Mutating a minibinder against tRNA (guanine-N(1)-)-methyltransferase

The target was tRNA (guanine-N(1)-)-methyltransferase from Anaplasma phagocytophilum.

Target sequence: MIFNVLTIFPQMFPGPLGVSNLGSALKKGLWTLNVFDIRAFANNKHNTVDDTPYGGGPGMLLRADVLGRCIDEVLSLHPNTKLMFTSPRGVSFTQDIARQTMNFDNITLLCGRFEGIDERVVDFYKLQEVSIGDYVLSGGELAAMVIIDTCVRMVPGVIGNAESLKQESMEGSLEYPQYTRPASWKGMEVPEVLLTGNHGEIEKWRRNASLSITAARRPDLLKDRYGENDVE

Starting binder sequence: GLRFSTYGYLGEFEDKDGNTITPTGVTYDVDDDDPSDITIVSVKYAMNGSDDVSDEDSLDDDSRRRARKAVKKYVKKMRSN

Predicted starting complex, target first:
């Protein structure tokens, strides 16, 4: 599994990706991270990567010619790479999109800076735009790290329990409440059903708790479930 | 030239003291005119399976040379596809 990152701040990487389970997996060769410095593709005297927007407007954009040369280099090395762009206007990144992304063994994430990128880059390379939420970051690098973290956890051997991957997210519902030792804490007890060893009743309780939490916090997730057992 | 970085499992060797040295990161330049002309800029490594990653500057001269050779071999193989 290979991730390529295009950035004007290569020093941000591997960053958080280089520690804990992800970092251990990186060191073991379970995945590989390639970092492309966009500034290296500025073919001019001042190494300029940005310019003012046509038609006016605030700030600067990453130039199409610089980005194009960088993407072309990635494509020359990895012609079947999946091209993605981290953008607040993208579709929301979900666990389902992460699973779809993992159908590719080579993935490329373009990290935007300044006020964004030239739209012709999006159109010419058919970049899949993805958003990690309805907020604006100073750049796409943190969003790329979120995407990589989510995807790499699904690589065999990265986390210790593959069954945990299947149970961590139910599509269309939030996780059920979890408890561990001690059984009593601050006068608060673990739900009695979880102490019984009755796995059928535990599963029923967990499913009901998950649906209740989802209805209270994310009712929109319940509306998108067609053909399943509805809780309405 | 063009500058790139790669992080992963980039090789492994034992030093004279029996320590296992694992290069885990490389930054390198590719010549503008000859894509096979690769210059190693810097190397990161782990020692004895440590979770800590160190800069090549903490290696002795022989181990640094061997680490640079290992990552250069890796990069050339990777880029030859």
């Amino acid at each position: 599994m290979i991730f390529n990152v295009l950035t004007i701040f290569p020093q941000m990487f591997p960053g958080p990706l280089g520690v804990s389970n992800l970092g251990s997996a990186l060191k073991k060769g379970l995945w590989t991270l390639n970092v492309f410095d966009i500034r290296a593709f500025a073919n001019n005297k001042h190494n300029t990567v940005d310019d003012t927007p046509y038609g006016g407007g605030p700030g600067m954009l990453l130039r199409a010619d610089v980005l194009g040369r960088c993407i072309d280099e990635v494509l020359s090395l990895h012609p079947n790479t999946k091209l993605m762009f981290t953008s607040p206007r993208g579709v929301s990144f979900t666990q389902d999109i992460a699973r779809q992304t993992m159908n590719f063994d080579n993935i490329t994430l373009l990290c935007g800076r300044f006020e964004g990128i030239d739209e012709r880059v999006v159109d010419f390379y058919k970049l899949q735009e993805v958003s990690i939420g309805d907020y604006v970051l100073s750049g796409g690098e943190l969003a790329a790290m979120v995407i990589i973290d989510t995807c790499v956890r699904m690589v065999p051997g990265v986390i210790g329990n593959a069954e945990s991957l299947k149970q961590e997210s139910m599509e269309g519902s939030l996780e059920y409440p979890q408890y561990t030792r001690p059984a009593s804490w601050k006068g608060m007890e673990v739900p009695e059903v979880l102490l019984t060893g009755n796995h059928g009743e535990i599963e029923k309780w967990r499913r009901n708790a998950s649906l209740s939490i989802t209805a209270a916090r994310r009712p929109d997730l319940l509306k998108d479930r067609y053909g399943e057992n509805d809780v309405e | 030239g063009l500058r790139f970085s790669t992080y992963g499992y980039l090789g492994e060797f034992e030093d004279k003291d029996g320590n296992t040295i694992t290069p885990t990161g490389v930054t390198y330049d590719v010549d503008d005119d000859d894509p096979s002309d690769i210059t190693i800029v810097s190397v990161k490594y782990a020692m004895n399976g440590s979770d800590d990653v160190s800069d090549e500057d903490s290696l002795d001269d022989d181990s640094r040379r061997r680490a640079r050779k290992a990552v250069k071999k890796y990069v050339k193989k990777m880029r030859s596809n």

Every binding outcome below came from a prediction of the interface, and the structures too were computed rather than measured.

1. The first step made two mutations in the binder, S5→A and M47→K. S5, in the first strand, shared a backbone hydrogen bond with target V35, while M47, in the fourth strand, had no lasting contact. The pair was probably disfavored by the calculation, so the starting design remained the baseline. A5 kept the backbone bond and added contact with target F36, but binder Y9 lost its packing against target K27 and K28. That loss may have outweighed the gain, though it could not be assigned to either mutation.

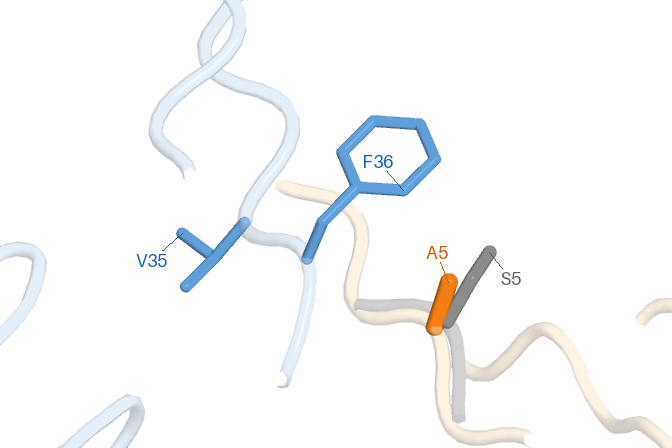
S5→A near target V35 and F36, with the old binder laid onto the new pose, the old side chain in gray, the new one in orange and target residues in blue. Here and below, any dashes link polar atoms that lie close in one sampled model; the text follows the consensus of the predictions, so the two can differ.

2. Next came S5→A alone, removing the hydroxyl from the residue paired with target V35. This was predicted to weaken binding greatly, and the baseline stood. The model could not place the binder reliably. Alanine can make the same backbone bond as serine, so the contacts did not explain the result.

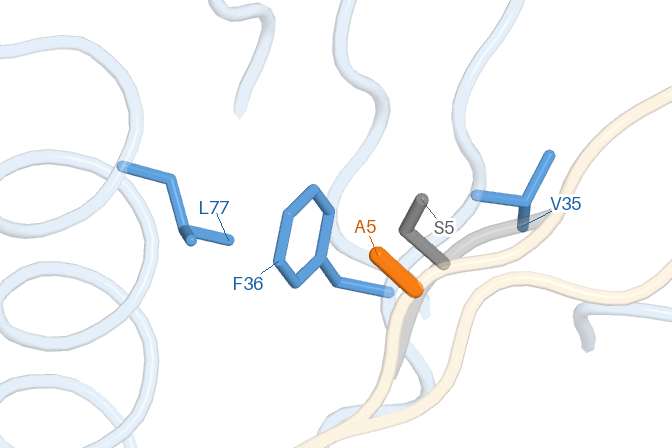
S5→A with target V35, F36 and L77, the old binder overlaid on the new pose.

3. Y7→F changed a first-strand residue whose ring lay against target F13, P14, L26, L33 and V35. Y7 also hydrogen-bonded to the backbone of F13 and paired its own backbone with L33. The calculation slightly favored the mutation, and it entered the baseline. F7 gave up the bond to F13 but kept the packing and the backbone pairing. This suggested that the ring mattered more than the hydroxyl in this hydrophobic patch.

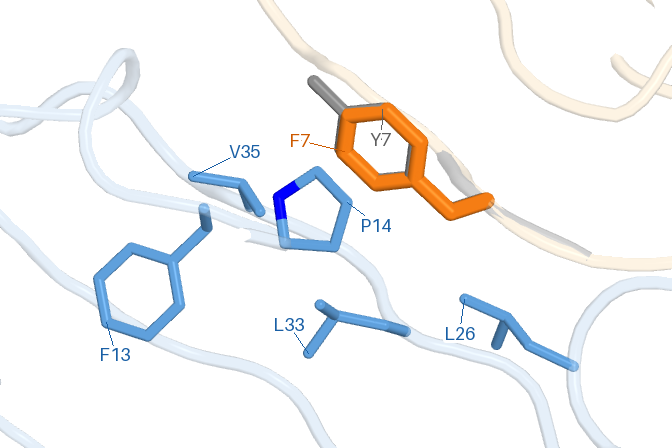
Y7→F among target F13, P14, L26, L33 and V35.

4. This step combined L2→A with the reversal F7→Y. L2, in the binder's N-terminal loop, rested on target A40 and F41, and F7 occupied the hydrophobic patch. Predicted binding was essentially unchanged, and neither mutation was kept. A2 only grazed A40. Y7 contacted target P14, L26, L33 and V35 without engaging F13, and binder Y9 picked up contact with target G29. The leucine's packing seemed dispensable, although the two mutations could have offset each other.

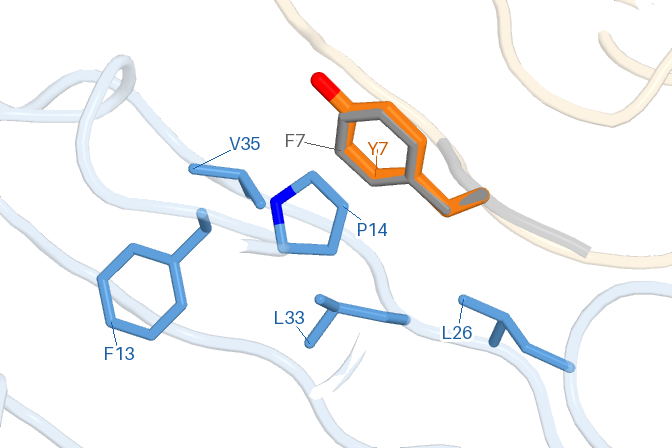
F7→Y with target F13, P14, L26, L33 and V35.

5. S5→A was tried alone again, now in the baseline carrying F7, where the serine still paired with the backbone of target V35. It was strongly disfavored by the calculation and was dropped. No dependable binding pose emerged. The result matched step 2, so the penalty did not seem to depend on which of the two aromatic residues stood at binder position 7.

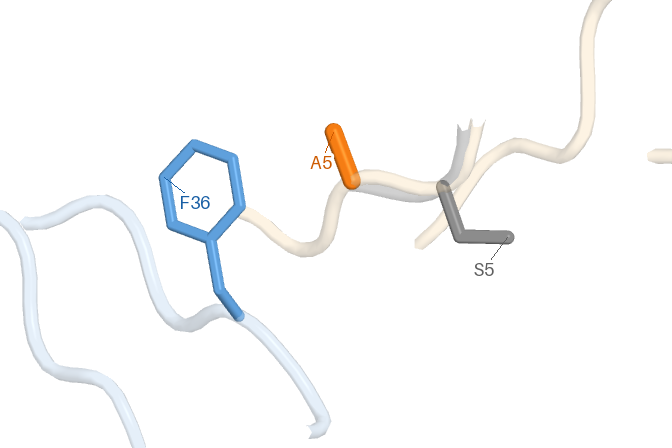
S5→A and target F36, with the old binder superimposed on the new pose.

6. T22→Y put a large aromatic side chain in the binder's third strand, where the threonine had only brushed target K27. The calculation was about neutral on it, and the baseline kept T22. Y22 made no consistent contact with the target. Elsewhere, binder V53 gained contact with target K27 while binder Y9 lost contact with target K28. Position 22 appeared too peripheral for the added bulk to be useful.

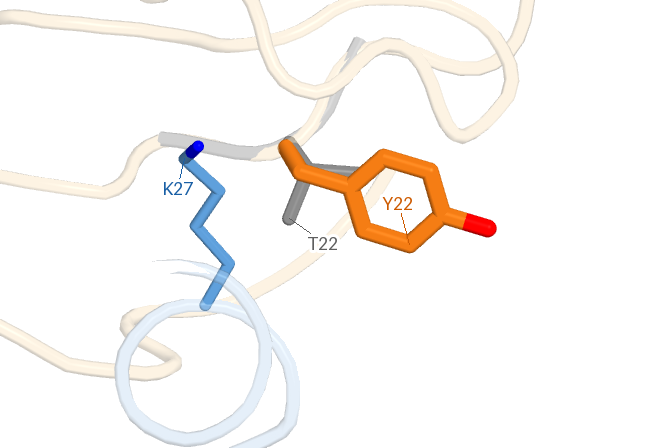
T22→Y beside target K27.

7. Y9→G removed the side chain from a loop residue just past the binder's first strand. Y9 had made a backbone hydrogen bond with target L26 and leaned on K27 and K28. The mutation was predicted to weaken binding sharply and was discarded. The model found no convincing placement for the binder. An aromatic ring can lie along the aliphatic stems of lysines, and glycine probably cost that packing while also loosening the loop that presented the backbone bond.

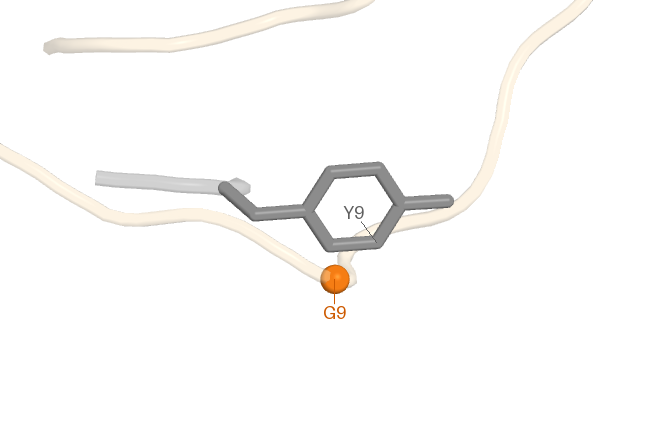
Y9→G, with the old binder laid onto the new pose and no target residue close enough to draw.

8. L2→V and Y9→K were made together, replacing the leucine on target A40 and F41 and the tyrosine on target K27 and K28. The calculation heavily disfavored the pair, leaving the baseline as it was. The resulting pose was too uncertain to read contacts from. A lysine facing two target lysines could be repelled, and losing the ring would fit step 7, but the valine's share was not isolated.

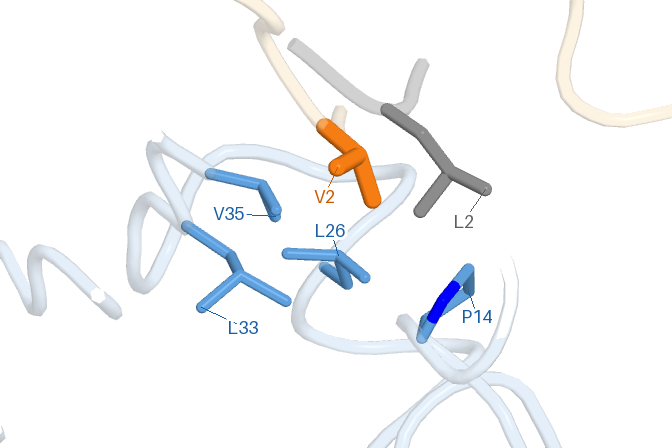
L2→V with target P14, L26, L33 and V35, the old binder overlaid on the new pose.

9. Y74→S altered the binder's helix, where the tyrosine made only glancing contact with target T32. Binding was predicted to weaken greatly, so Y74 stayed. The binder no longer had a well-defined position on the target. So slight a contact could hardly account for that. One possibility was that the large ring supported the binder's own fold, which a small polar serine could not do.

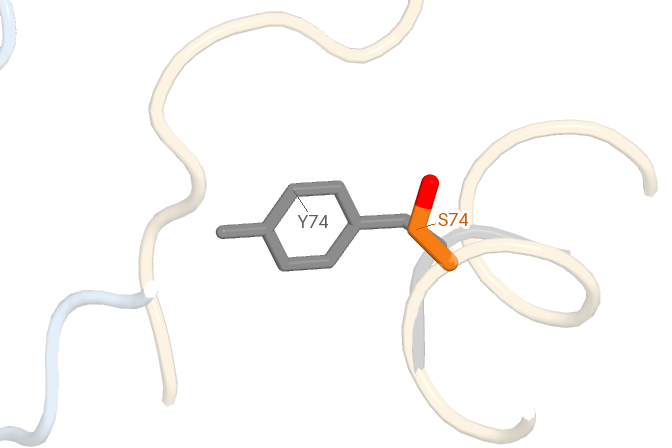
Y74→S, with the old binder superimposed on the new pose and no target residue within drawing range.

10. L2→A and S5→A were then combined, trimming the leucine that lay on target A40 and F41 and the serine paired with target V35. The calculation favored this pair, and both mutations joined the baseline. A5 kept its backbone bond, and A2 just skimmed target D37. Between them, binder R3 gained a backbone hydrogen bond with D37 and contact with A40. The smaller residue at position 2 may have let the strand pairing extend. Still, S5→A alone had been strongly disfavored, and L2→A had brought no gain alongside F7→Y, so the benefit seemed to belong to the combination.

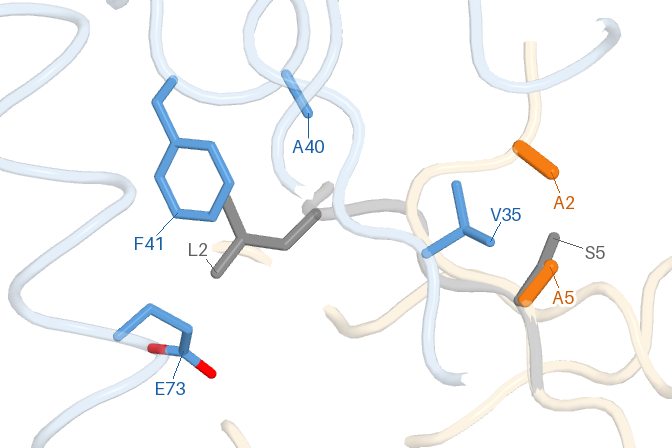
S5→A and L2→A with target V35, A40, F41 and E73.

11. This step paired T6→M with D51→R. T6, in the first strand, hydrogen-bonded to target N34, and the loop residue D51 bonded through its backbone to target K27. Together they were predicted to weaken binding severely, and neither was retained. No reliable complex was obtained. Methionine lacks threonine's hydroxyl and its strand-favoring branched shape, while arginine would bring positive charge toward K27. Either could have been responsible.

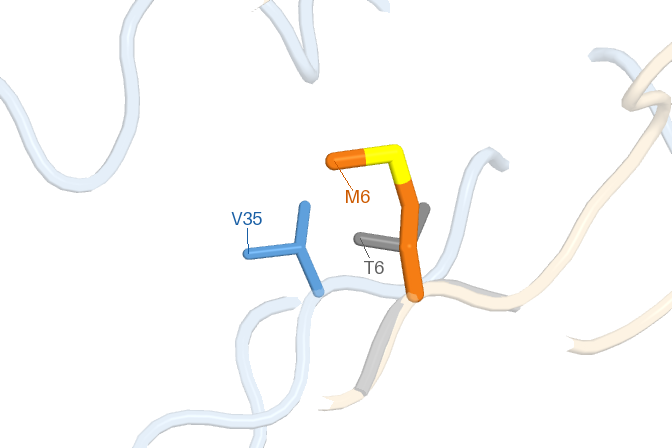
T6→M and target V35, with the old binder laid onto the new pose.

12. T24→V came with M47→K. T24, in the third strand, sat against target K27, whereas M47 had no persistent target contact. The pair was disfavored by the calculation, and the baseline held. V24 still touched K27, and K47 found no steady partner. Binder A2 gained contact with target F41, but binder R3 lost both its backbone bond to target D37 and its contact with A40. The shortened strand pairing was a plausible cause, though the contacts did not show how either mutation produced it.

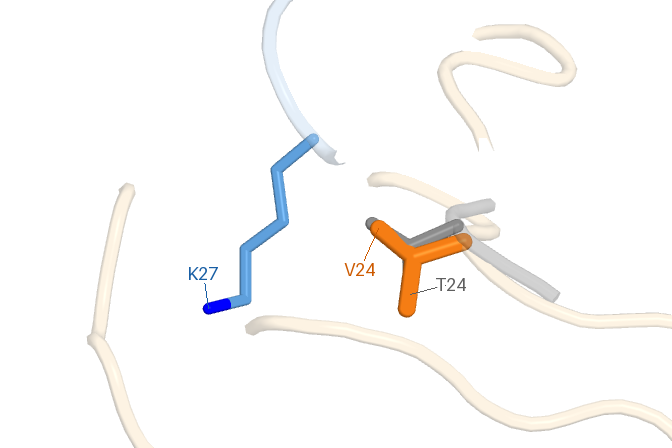
T24→V next to target K27.

13. R3→K and F7→Y both changed the first strand. R3 paired with the backbone of target D37 and touched A40, while F7 lay against target F13, P14, L26, L33 and V35. The mutations were predicted to strengthen binding, and the design became the baseline. K3 kept the arginine's contacts. Y7 kept those of phenylalanine and restored the hydrogen bond to the F13 backbone, and binder D51 regained a hydrogen bond to target S24. These bonds may explain the gain, but neither mutation was tested alone here. Given steps 3 and 4, any advantage of tyrosine probably depended on the surrounding sequence.

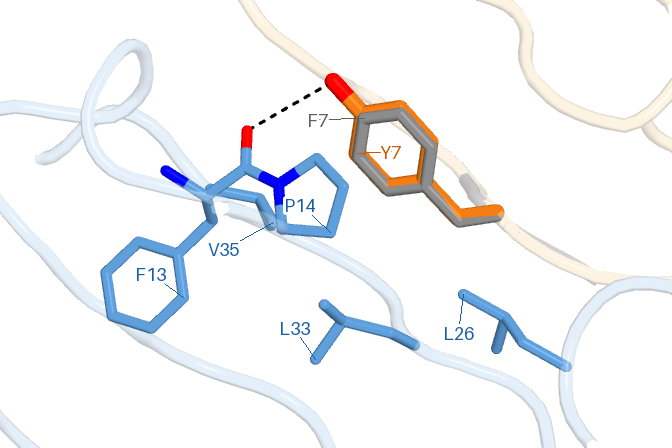
F7→Y amid target F13, P14, L26, L33 and V35.

14. K3→E reversed the charge of the residue contacting target D37 and A40, and N48→R changed a loop residue with no stable target contact. Predicted binding stayed about level, and the baseline was retained. E3 made the same contacts as lysine, and R48 made no lasting ones. The backbone of binder S50 gained a hydrogen bond to target K27, while binder D51 lost its bond to target S24. Tolerance of either charge suggested that position 3 worked mainly through its backbone.

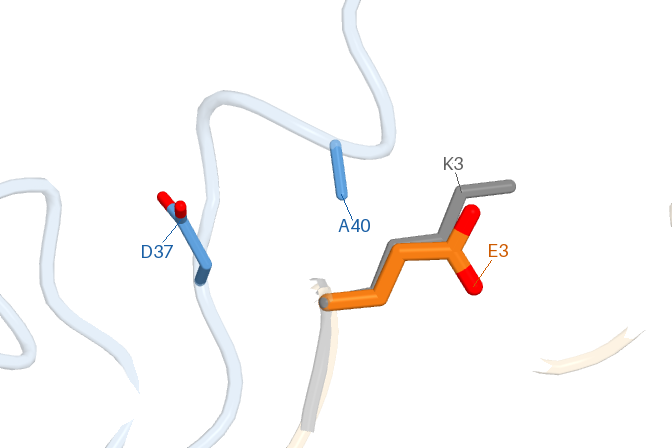
K3→E beside target D37 and A40.

15. G8→Y was combined with Y74→S. G8, at the end of the first strand, lightly touched target L26, K27 and W31, and Y74 grazed target T32. The calculation strongly disfavored the pair, and it was set aside. The model did not settle on a trustworthy pose. A tyrosine at position 8 might have crowded the target, but Y74→S had been enough for such a result in step 9, so this said little about G8→Y itself.

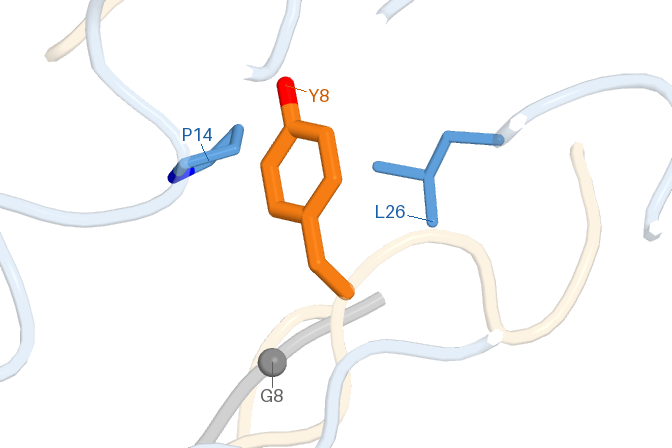
G8→Y with target P14 and L26, the old binder overlaid on the new pose.

16. K3→V and D51→K replaced the lysine contacting target D37 and A40 and the aspartate hydrogen-bonded to target S24 and K27. This was predicted to weaken binding by a wide margin, and the baseline did not change. The binder took up a different pose in which neither new residue kept contact with the target. As in step 11, a positive charge at position 51 may have been repelled by K27, although each time another mutation shared the result.

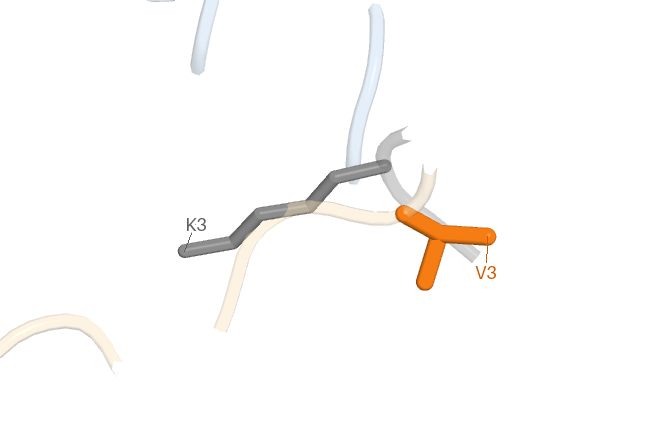
K3→V, with the old binder laid onto the new pose and no target residue near enough to show.

17. Y7→I was made with A46→L. Y7 covered the hydrophobic patch and bonded to the backbone of target F13, while A46, in the fourth strand, scarcely reached target K27. The calculation disfavored the pair, and neither was carried forward. I7 kept the backbone pairing and contact with target P14, L26 and L33, but lost F13 and V35. L46 lay against K27, while binder T24 lost that contact and binder D51 lost its bond to target S24. New hydrogen bonds from binder N81 to the backbones of target S76 and L77 did not make up the difference. Isoleucine was probably too small to span the patch, though the rearrangement around K27 may also have contributed.

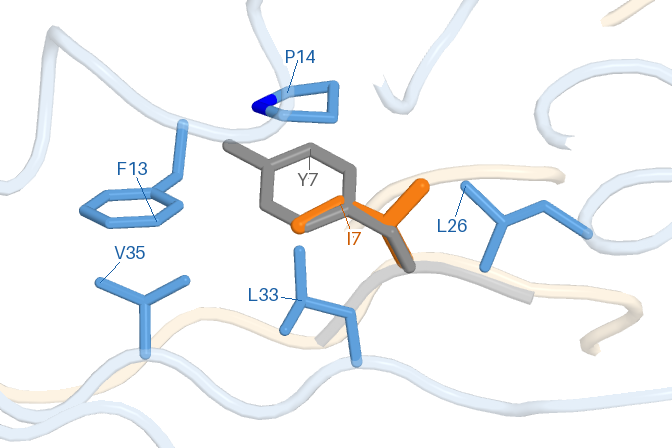
Y7→I with target F13, P14, L26, L33 and V35.

18. G8→P replaced the glycine that lay in light contact with target L26, K27 and W31. It was predicted to weaken binding greatly, and the baseline kept G8. The binder could not be positioned with any certainty. Proline restricts the backbone and lacks an amide hydrogen, so it likely distorted the stretch between binder Y7 and Y9, both of which had made backbone bonds to the target.

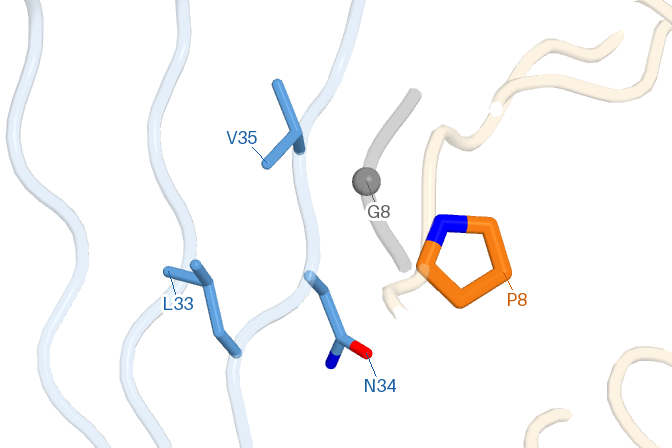
G8→P with target L33, N34 and V35, the old binder superimposed on the new pose.

The best design overall came from step 13 and was predicted to bind far more strongly than the starting one. It carried L2→A, R3→K and S5→A, with position 7 returned to tyrosine.

Final binder sequence: GAKFATYGYLGEFEDKDGNTITPTGVTYDVDDDDPSDITIVSVKYAMNGSDDVSDEDSLDDDSRRRARKAVKKYVKKMRSN

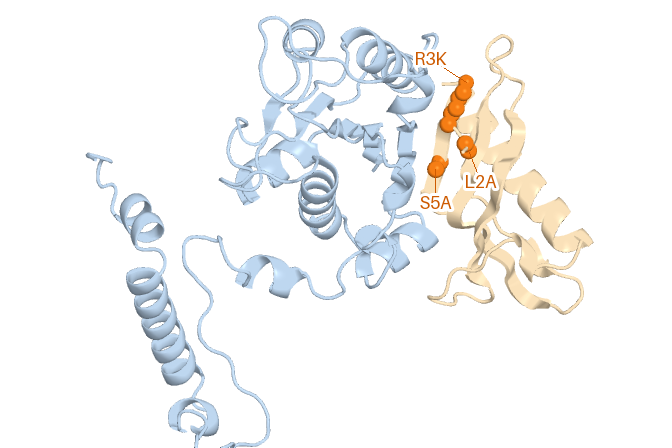
The whole final complex, with the target in pale blue, the binder in pale orange and the side chains that differ from the start as orange spheres.

Against this target, the predictions favored a binder strand paired with the target's strand, with backbone bonds from binder positions 3, 5 and 7 to target D37, V35 and L33. Position 7 did best with an aromatic ring, tyrosine or phenylalanine, spanning target F13, P14, L26, L33 and V35. Position 3 accepted long side chains of either charge, and alanines at positions 2 and 5 were favored only together. Binder T6 supplied a hydrogen bond to target N34. Binder F4 lay against target F36, F41 and E73, and binder R79 formed a salt bridge with E73, although neither F4 nor R79 was varied.

Around target S24 to K28, the predictions favored keeping the binder's aromatic Y9, small G8, polar T24 and acidic D51. The clearest things to avoid, each strongly disfavored as a single mutation, were glycine at position 9, proline at 8, serine in place of the helix's Y74, and alanine at 5 while leucine remained at 2. Positive charge at positions 9, 47 or 51, methionine at 6, valine at 3 or 24 and isoleucine at 7 also appeared only in designs predicted to bind less well, but always alongside another mutation, so the case against each was less certain.